User: The target is alpha-L-fucosidase from Bacteroidota, possibly just one domain of it.

Target sequence: KPNDKMKSLKQCLQTLVKTAGGNGNLLFNVGPMANGQIEERQVLRLKEMGDWLKLYGESIYGTHGGPFAPNEVYAATRKGNKLYIHVFERKGGTLILPALPAVKVRKAYFLKGSKTGWSQDNKGIVMLELPEVLPNADASVIVLELNSSADGIPVIS

Starting minibinder: VRSSEEVARLAERRLREILGAGVPRVPPNGDDPPRLVVAVGDPLPAELRAFARERRATTFDLDD

Structure prediction before any mutation:
Amino acid sequence: KPNDKMKSLKQCLQTLVKTAGGNGNLLFNVGPMANGQIEERQVLRLKEMGDWLKLYGESIYGTHGGPFAPNEVYAATRKGNKLYIHVFERKGGTLILPALPAVKVRKAYFLKGSKTGWSQDNKGIVMLELPEVLPNADASVIVLELNSSADGIPVIS
Amino acid sequence: VRSSEEVARLAERRLREILGAGVPRVPPNGDDPPRLVVAVGDPLPAELRAFARERRATTFDLDD
């Protein structure tokens, strides 16, 4: 309906990412106008989502959720030997992830971007250095490349 | 053929144009996790409602 309020891009992307990170599927619905057209505000929003997916869609399509549970700071998806950490907000210069004691992180970088500083301690706790400005204000994607498959890692609450 | 069905077909075509070739639909065999299915409907077509029940998909409406 033309006069209805519409969800923000941040709401759309973060719902998608949190749903995927929780190992769910999102049915994203748009209500068409009576003539079969899509309202221009909705077209813009869908185009914005499409642009994000062109860059970062590997972190969503064909992935499974986890191993970290979604929260208000990040959500994680996984595929093969990669973890995709979707960061919603910079709370400080270091993002601390729950421990991954059975695998080793070998690389960390923003998807389609530059490497990021990282460490993993002897208990498996992963720390990521975040730039002052995140590459995407709504959901920035960090890839962690592991020494083995992410599929067997138990979900970590 | 109902006008709501024709509206859905037209709007789906526009969604594909907007989102590009990579927009997933319900997979034919059902095992791969699509993560995102973009739909247009008021109400949603029966196939998509069945998909949501079978896959316990979260429904998100762009309109408030």

Reply: All structures and outcomes here are computed predictions, untested by experiment.

User: The binder's helix residues L10 and L19 touch target G36 and L46 respectively, and its loop residue P24 touches target Y61. Is L10->K + L19->V + P24->A a weaker or stronger partner?

Reply: Weaker, by prediction, so the starting design remains the template. No reliable pose emerges, and the mutation responsible is unclear.

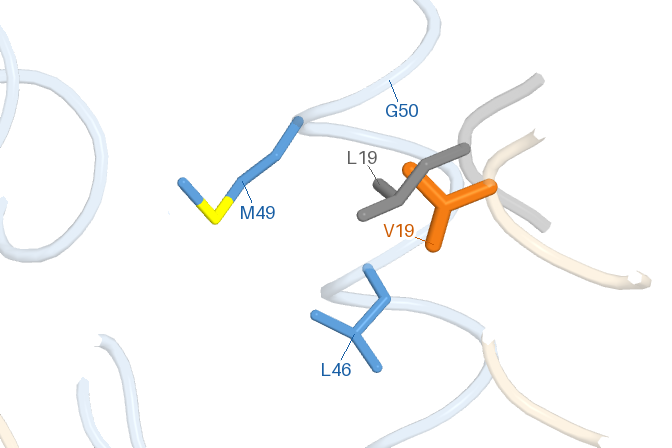
L19->V near target L46, M49 and G50, with the old side chain gray, the new one orange and target residues blue. These views use one predicted model apiece and draw its polar contacts as dashes; a bond that most other predictions lack is treated as absent in the text.

User: Binder D63, in the tail, hydrogen-bonds to target K7 and Q42 and lies near target D4. Characterise the outcome of D63->L.

Reply: Improved predicted binding, making this the template. Leucine rests against target D4, M6 and Q42. Removing repulsion between the aspartates and adding nonpolar contact probably outweighs the lost hydrogen bonds.

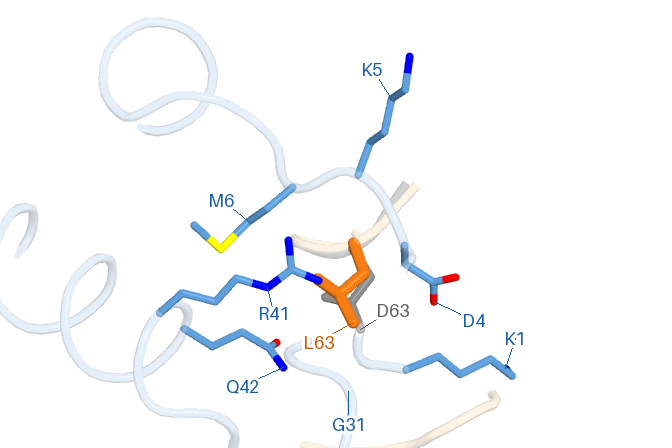
D63->L near target D4, M6 and Q42.

User: Binder V37 pairs with the target strand at L26 and F28, D42 forms a salt bridge with target K1, and L62 nestles among target M6, F28, V30, Q42 and R45. Would V37->N + D42->E + L62->Y be an upgrade?

Reply: No, a large predicted downgrade, with no dependable pose. Asparagine may destabilise the strand, or tyrosine may crowd the leucine's pocket.

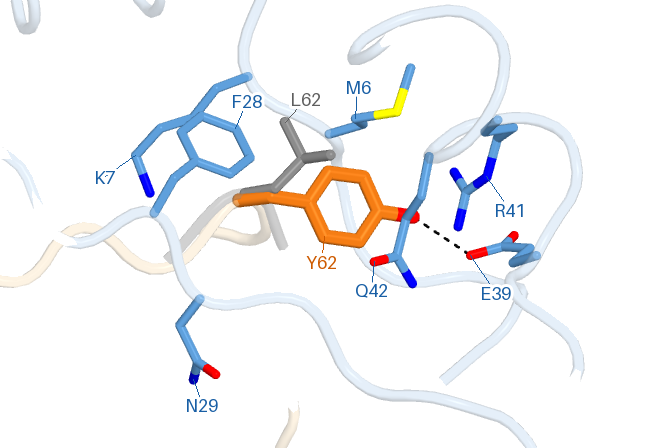
L62->Y near target M6, F28 and Q42.

User: Binder R2 grazes target N35, and loop residue L44 touches target L27 and N29. Does R2->H + L44->F bind more weakly or strongly?

Reply: More weakly, the prediction suggests. Histidine makes no lasting contact, and phenylalanine keeps the leucine's partners. Binder R35 loses a hydrogen bond to target N25, but the cause of the decline is unclear.

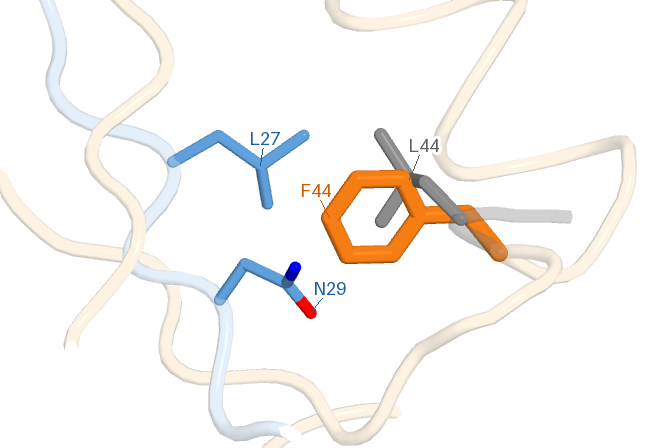
L44->F beside target L27 and N29, with the old binder overlaid on the new pose.

User: In the current template, binder L19 has no steady contact. What is the outcome of L19->M?

Reply: Essentially unchanged predicted binding, so the template stays. Methionine reaches target L46, but binder V7 and A11 lose contacts along the target's P32–G36 loop, perhaps cancelling the gain.

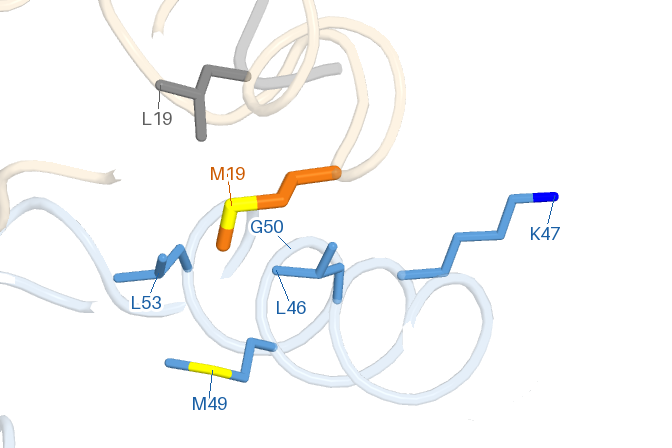
L19->M near target L46, M49 and G50, with the old binder overlaid on the new pose.

User: Binder helix residue L15 touches target I38, and the P24 backbone hydrogen-bonds to target Y61. Suppose someone swaps in L15->I + P24->Y. Is that an upgrade?

Reply: No, a predicted downgrade. Isoleucine adds target V30 and L46, but tyrosine finds no stable partner and binder A11 loses target G36. The branched isoleucine may shift the helix, though either mutation could be responsible.

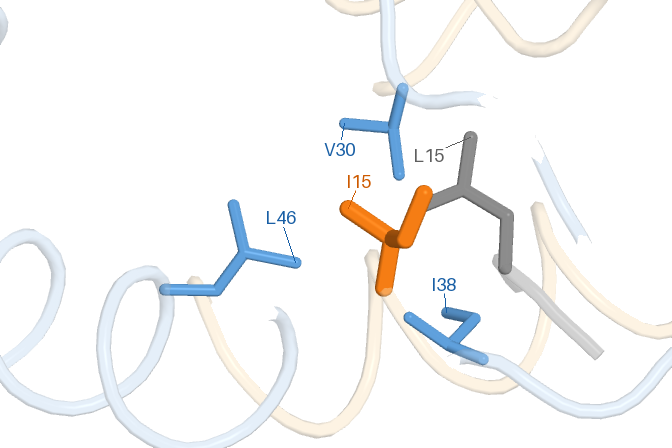
L15->I among target V30, I38 and L46.

User: Binder R14 touches target I38, F51 has no steady contact, and F60, on the second strand, lies against target K7, C12, T15, L26 and F28. Is R14->Y + F51->K + F60->V weaker or stronger?

Reply: Far weaker, by prediction, and without a credible pose. Valine may underfill that largely nonpolar pocket, but the other mutations could contribute.

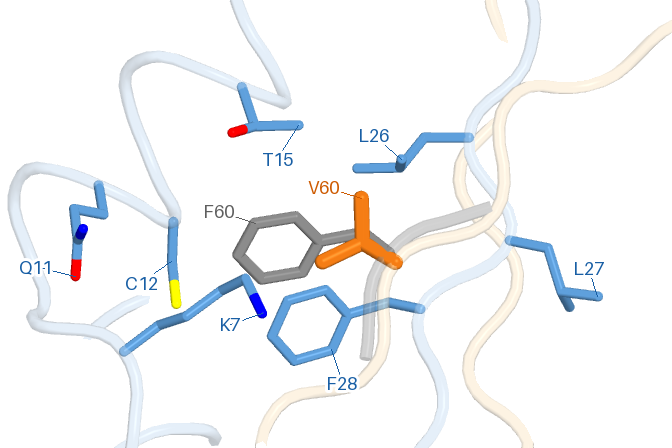
F60->V near target C12, T15 and F28.

User: Binder loop residue P33 touches target H64, strand residue T59 touches target L27, and F60 fills that same pocket. Characterise P33->N + T59->V + F60->L.

Reply: Improved binding is predicted, and this becomes the template. Asparagine hydrogen-bonds to target N25, valine offers target L27 a nonpolar neighbour, and leucine keeps the pocket contacts except L26. Any of these might help, and position 60 apparently needs no ring.

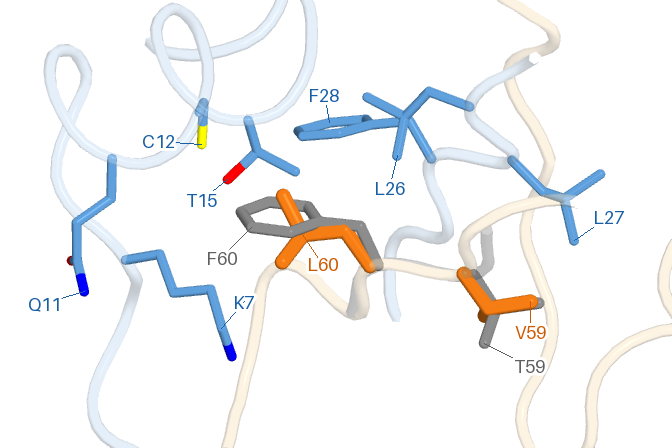
F60->L and T59->V near target T15, L27 and F28.

User: Binder G41, just past the first strand, makes backbone hydrogen bonds to target N29 and V30. Would G41->P be an upgrade?

Reply: No, a large downgrade in predicted binding. Proline touches target V30, G31 and P32, but those hydrogen bonds vanish. Its missing amide hydrogen and rigid ring probably disrupt the end of the strand pairing.

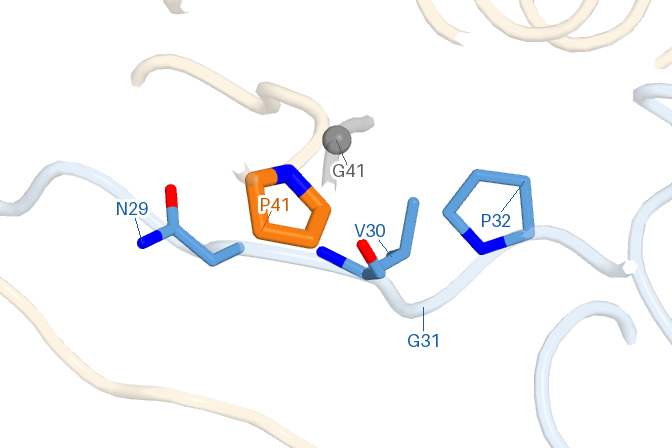
G41->P beside target N29, V30, G31 and P32.

User: Binder helix residue A11 meets target P32 and G36, while L62 occupies its pocket and makes backbone bonds to target K7 and N29. Is A11->Y + L62->P a weaker or stronger partner?

Reply: Much weaker, as modelled. Tyrosine adds contacts with target Q37 and I38, but binder R14 and I18 lose I38. Proline gives up target R45 and the N29 bond. Both a displaced helix and broken backbone pairing are plausible causes.

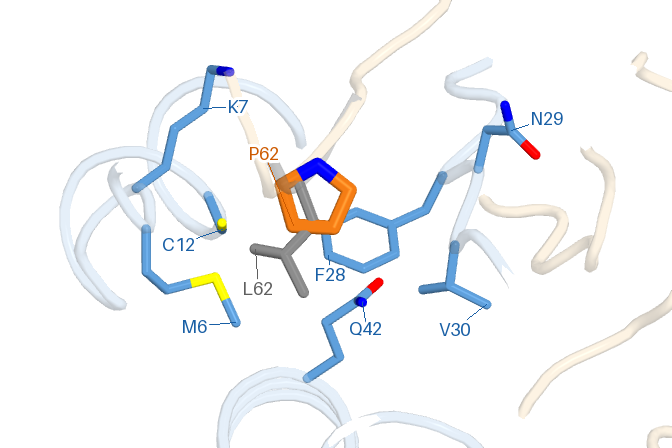
L62->P near target K7, F28 and N29.

User: Binder strand residue L36 touches target L16 and L26. Terminal D64 pairs with target K5 and forms a salt bridge with target K7. What comes of L36->T + D64->M?

Reply: Severely impaired predicted binding, with no trustworthy pose. Threonine offers less nonpolar surface and methionine lacks the acidic side chain, so either could matter.

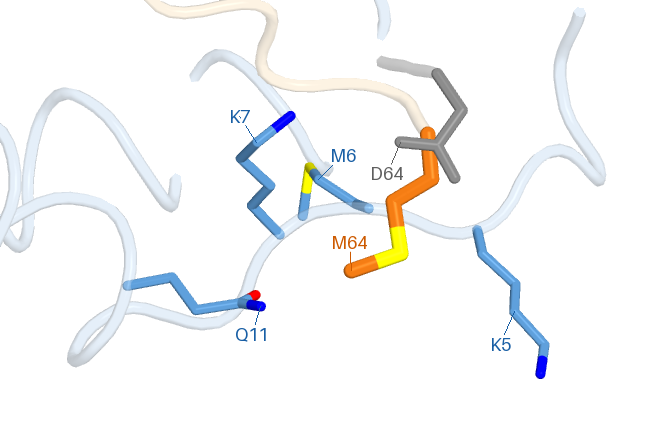
D64->M near target K5 and K7.

User: Binder L48, on the second helix, touches target L27, and strand residue D61 hydrogen-bonds to target K7 and N29. Is L48->Y + D61->N an upgrade?

Reply: Yes, a predicted upgrade, and the new template. Both positions keep their partners, while binder F51 gains target L27 and V37 loses it. These contacts do not clearly explain the improvement.

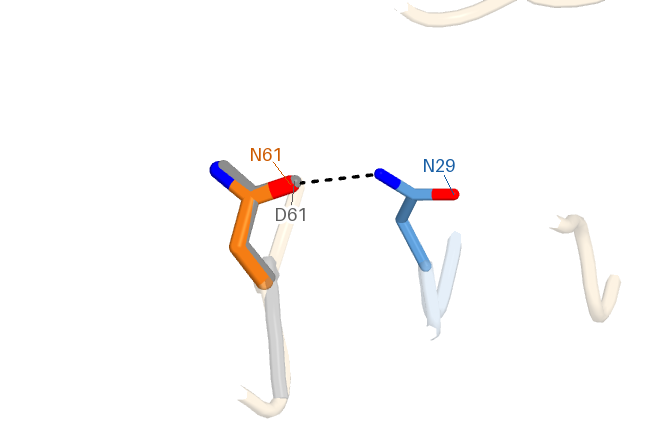
D61->N beside target N29.

User: Binder L15 still touches target I38, and L44 touches target L27 and N29. Is L15->I + L44->N weaker or stronger?

Reply: Weaker, according to the prediction. Asparagine loses the leucine's contacts, probably uncovering target L27. Isoleucine again adds target V30 and L46 while binder A11 loses target G36, a recurrence that hints at a helix shift without isolating it.

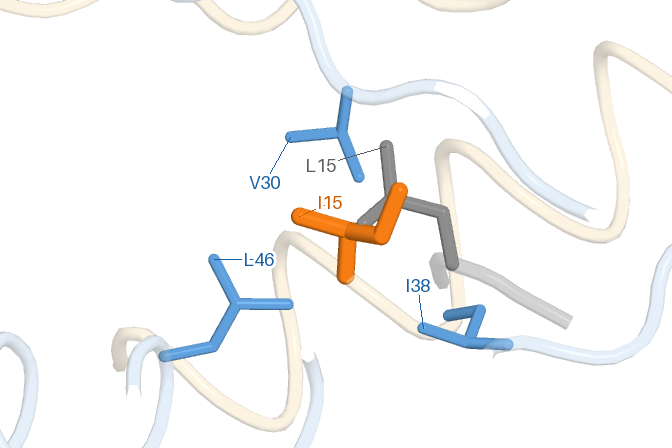
L15->I near target V30, I38 and L46.

User: Binder helix residue A8 has no steady contact, and D42 now only brushes target P32. Characterise A8->Q + D42->N.

Reply: Improved predicted binding, so both mutations enter the template. Neither makes a new contact, although binder P24 regains target Y61 and V37 regains target L27. Any benefit seems indirect.

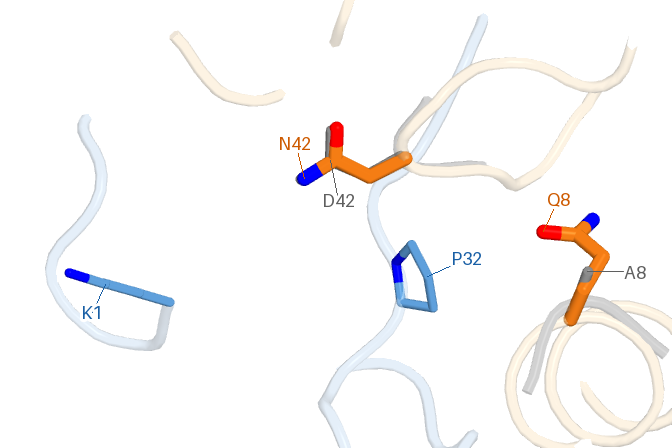
D42->N and A8->Q, with target K1 and P32.

User: Binder L19 grazes target L46, strand residue V40 touches target V30 and P32, and F51, on the second helix, skims target N25. Would L19->M + V40->A + F51->W be an upgrade?

Reply: Yes, a computed upgrade, and it becomes the template. Methionine reaches target L46, M49 and G50, tryptophan covers target N25 and L26, and alanine retains only faint contact. Since L19->M alone is neutral on an earlier template, the gain probably involves the other mutations or the changed surroundings.

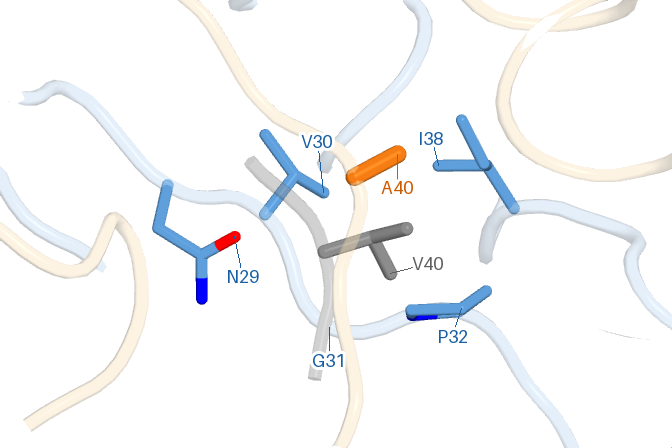
V40->A near target N29, V30 and P32.

User: Binder R2 hydrogen-bonds to the backbone of target N35. On the first helix, R13 has no steady contact and R14 touches target I38. Is R2->L + R13->E + R14->Q weaker or stronger?

Reply: Weaker in the prediction, so the template stays. Leucine touches target N35 without the hydrogen bond, glutamate finds no partner, and glutamine bonds to the backbone of target G36 and I38. Binder A11 and I18 lose contacts, so the helix may sit less well, perhaps through the large charge change.

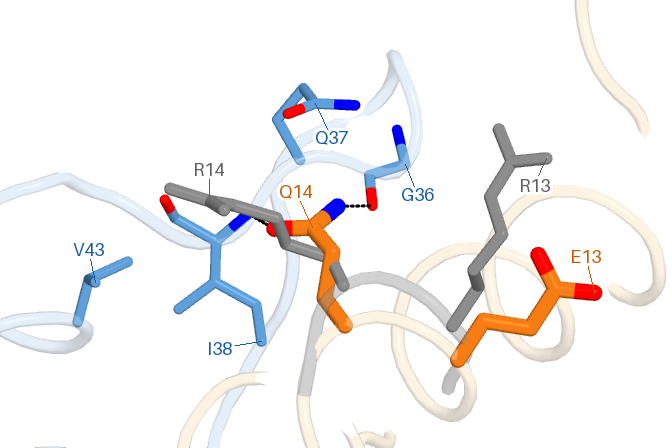
R14->Q and R13->E near target G36, Q37 and I38.

User: Which design is best overall, and what does this target want?

Reply: The template completed by L19->M + V40->A + F51->W is best, with far better predicted binding than the start and a confidently modelled interface.

Final sequence: VRSSEEVQRLAERRLREIMGAGVPRVPPNGDDNPRLVVAAGNPLPAEYRAWARERRATVLNLLD

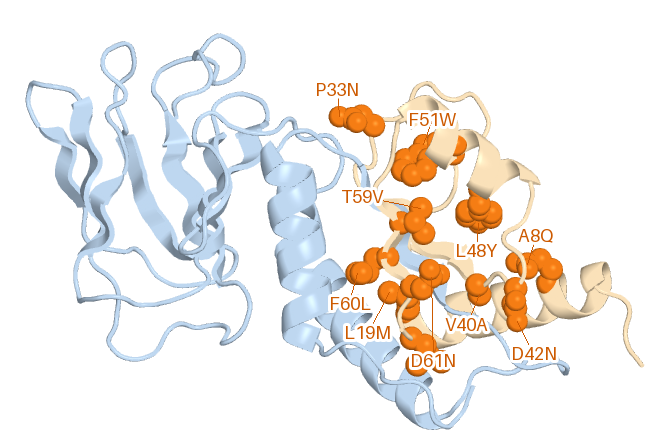
The final complex, with the target pale blue, the binder pale orange and side chains that differ from the start as orange spheres.

The predictions favor backbone pairing along both sides of the target's N25–V30 strand, through binder positions 35, 37, 39 and 41, and 58, 60 and 62. They favor leucines at binder 36, 60 and 62 against the nonpolar surfaces around target L26 and F28, and nonpolar or aromatic residues at 44, 48, 51 and 59 over target N25–L27. Binder L15, I18 and M19 cover target L46, R35 hydrogen-bonds around target N23, and D64 complements target K7.

The clearest single-mutation lessons are to prefer leucine over aspartate at binder 63, near target D4, and to avoid proline at 41. Grouped mutations also argue, less certainly, against proline or tyrosine at 62, valine at 60, isoleucine at 15, tyrosine at 11, and polar replacements at 36, 37 or 44. Extra side-chain contacts do not appear to compensate for lost backbone hydrogen bonds.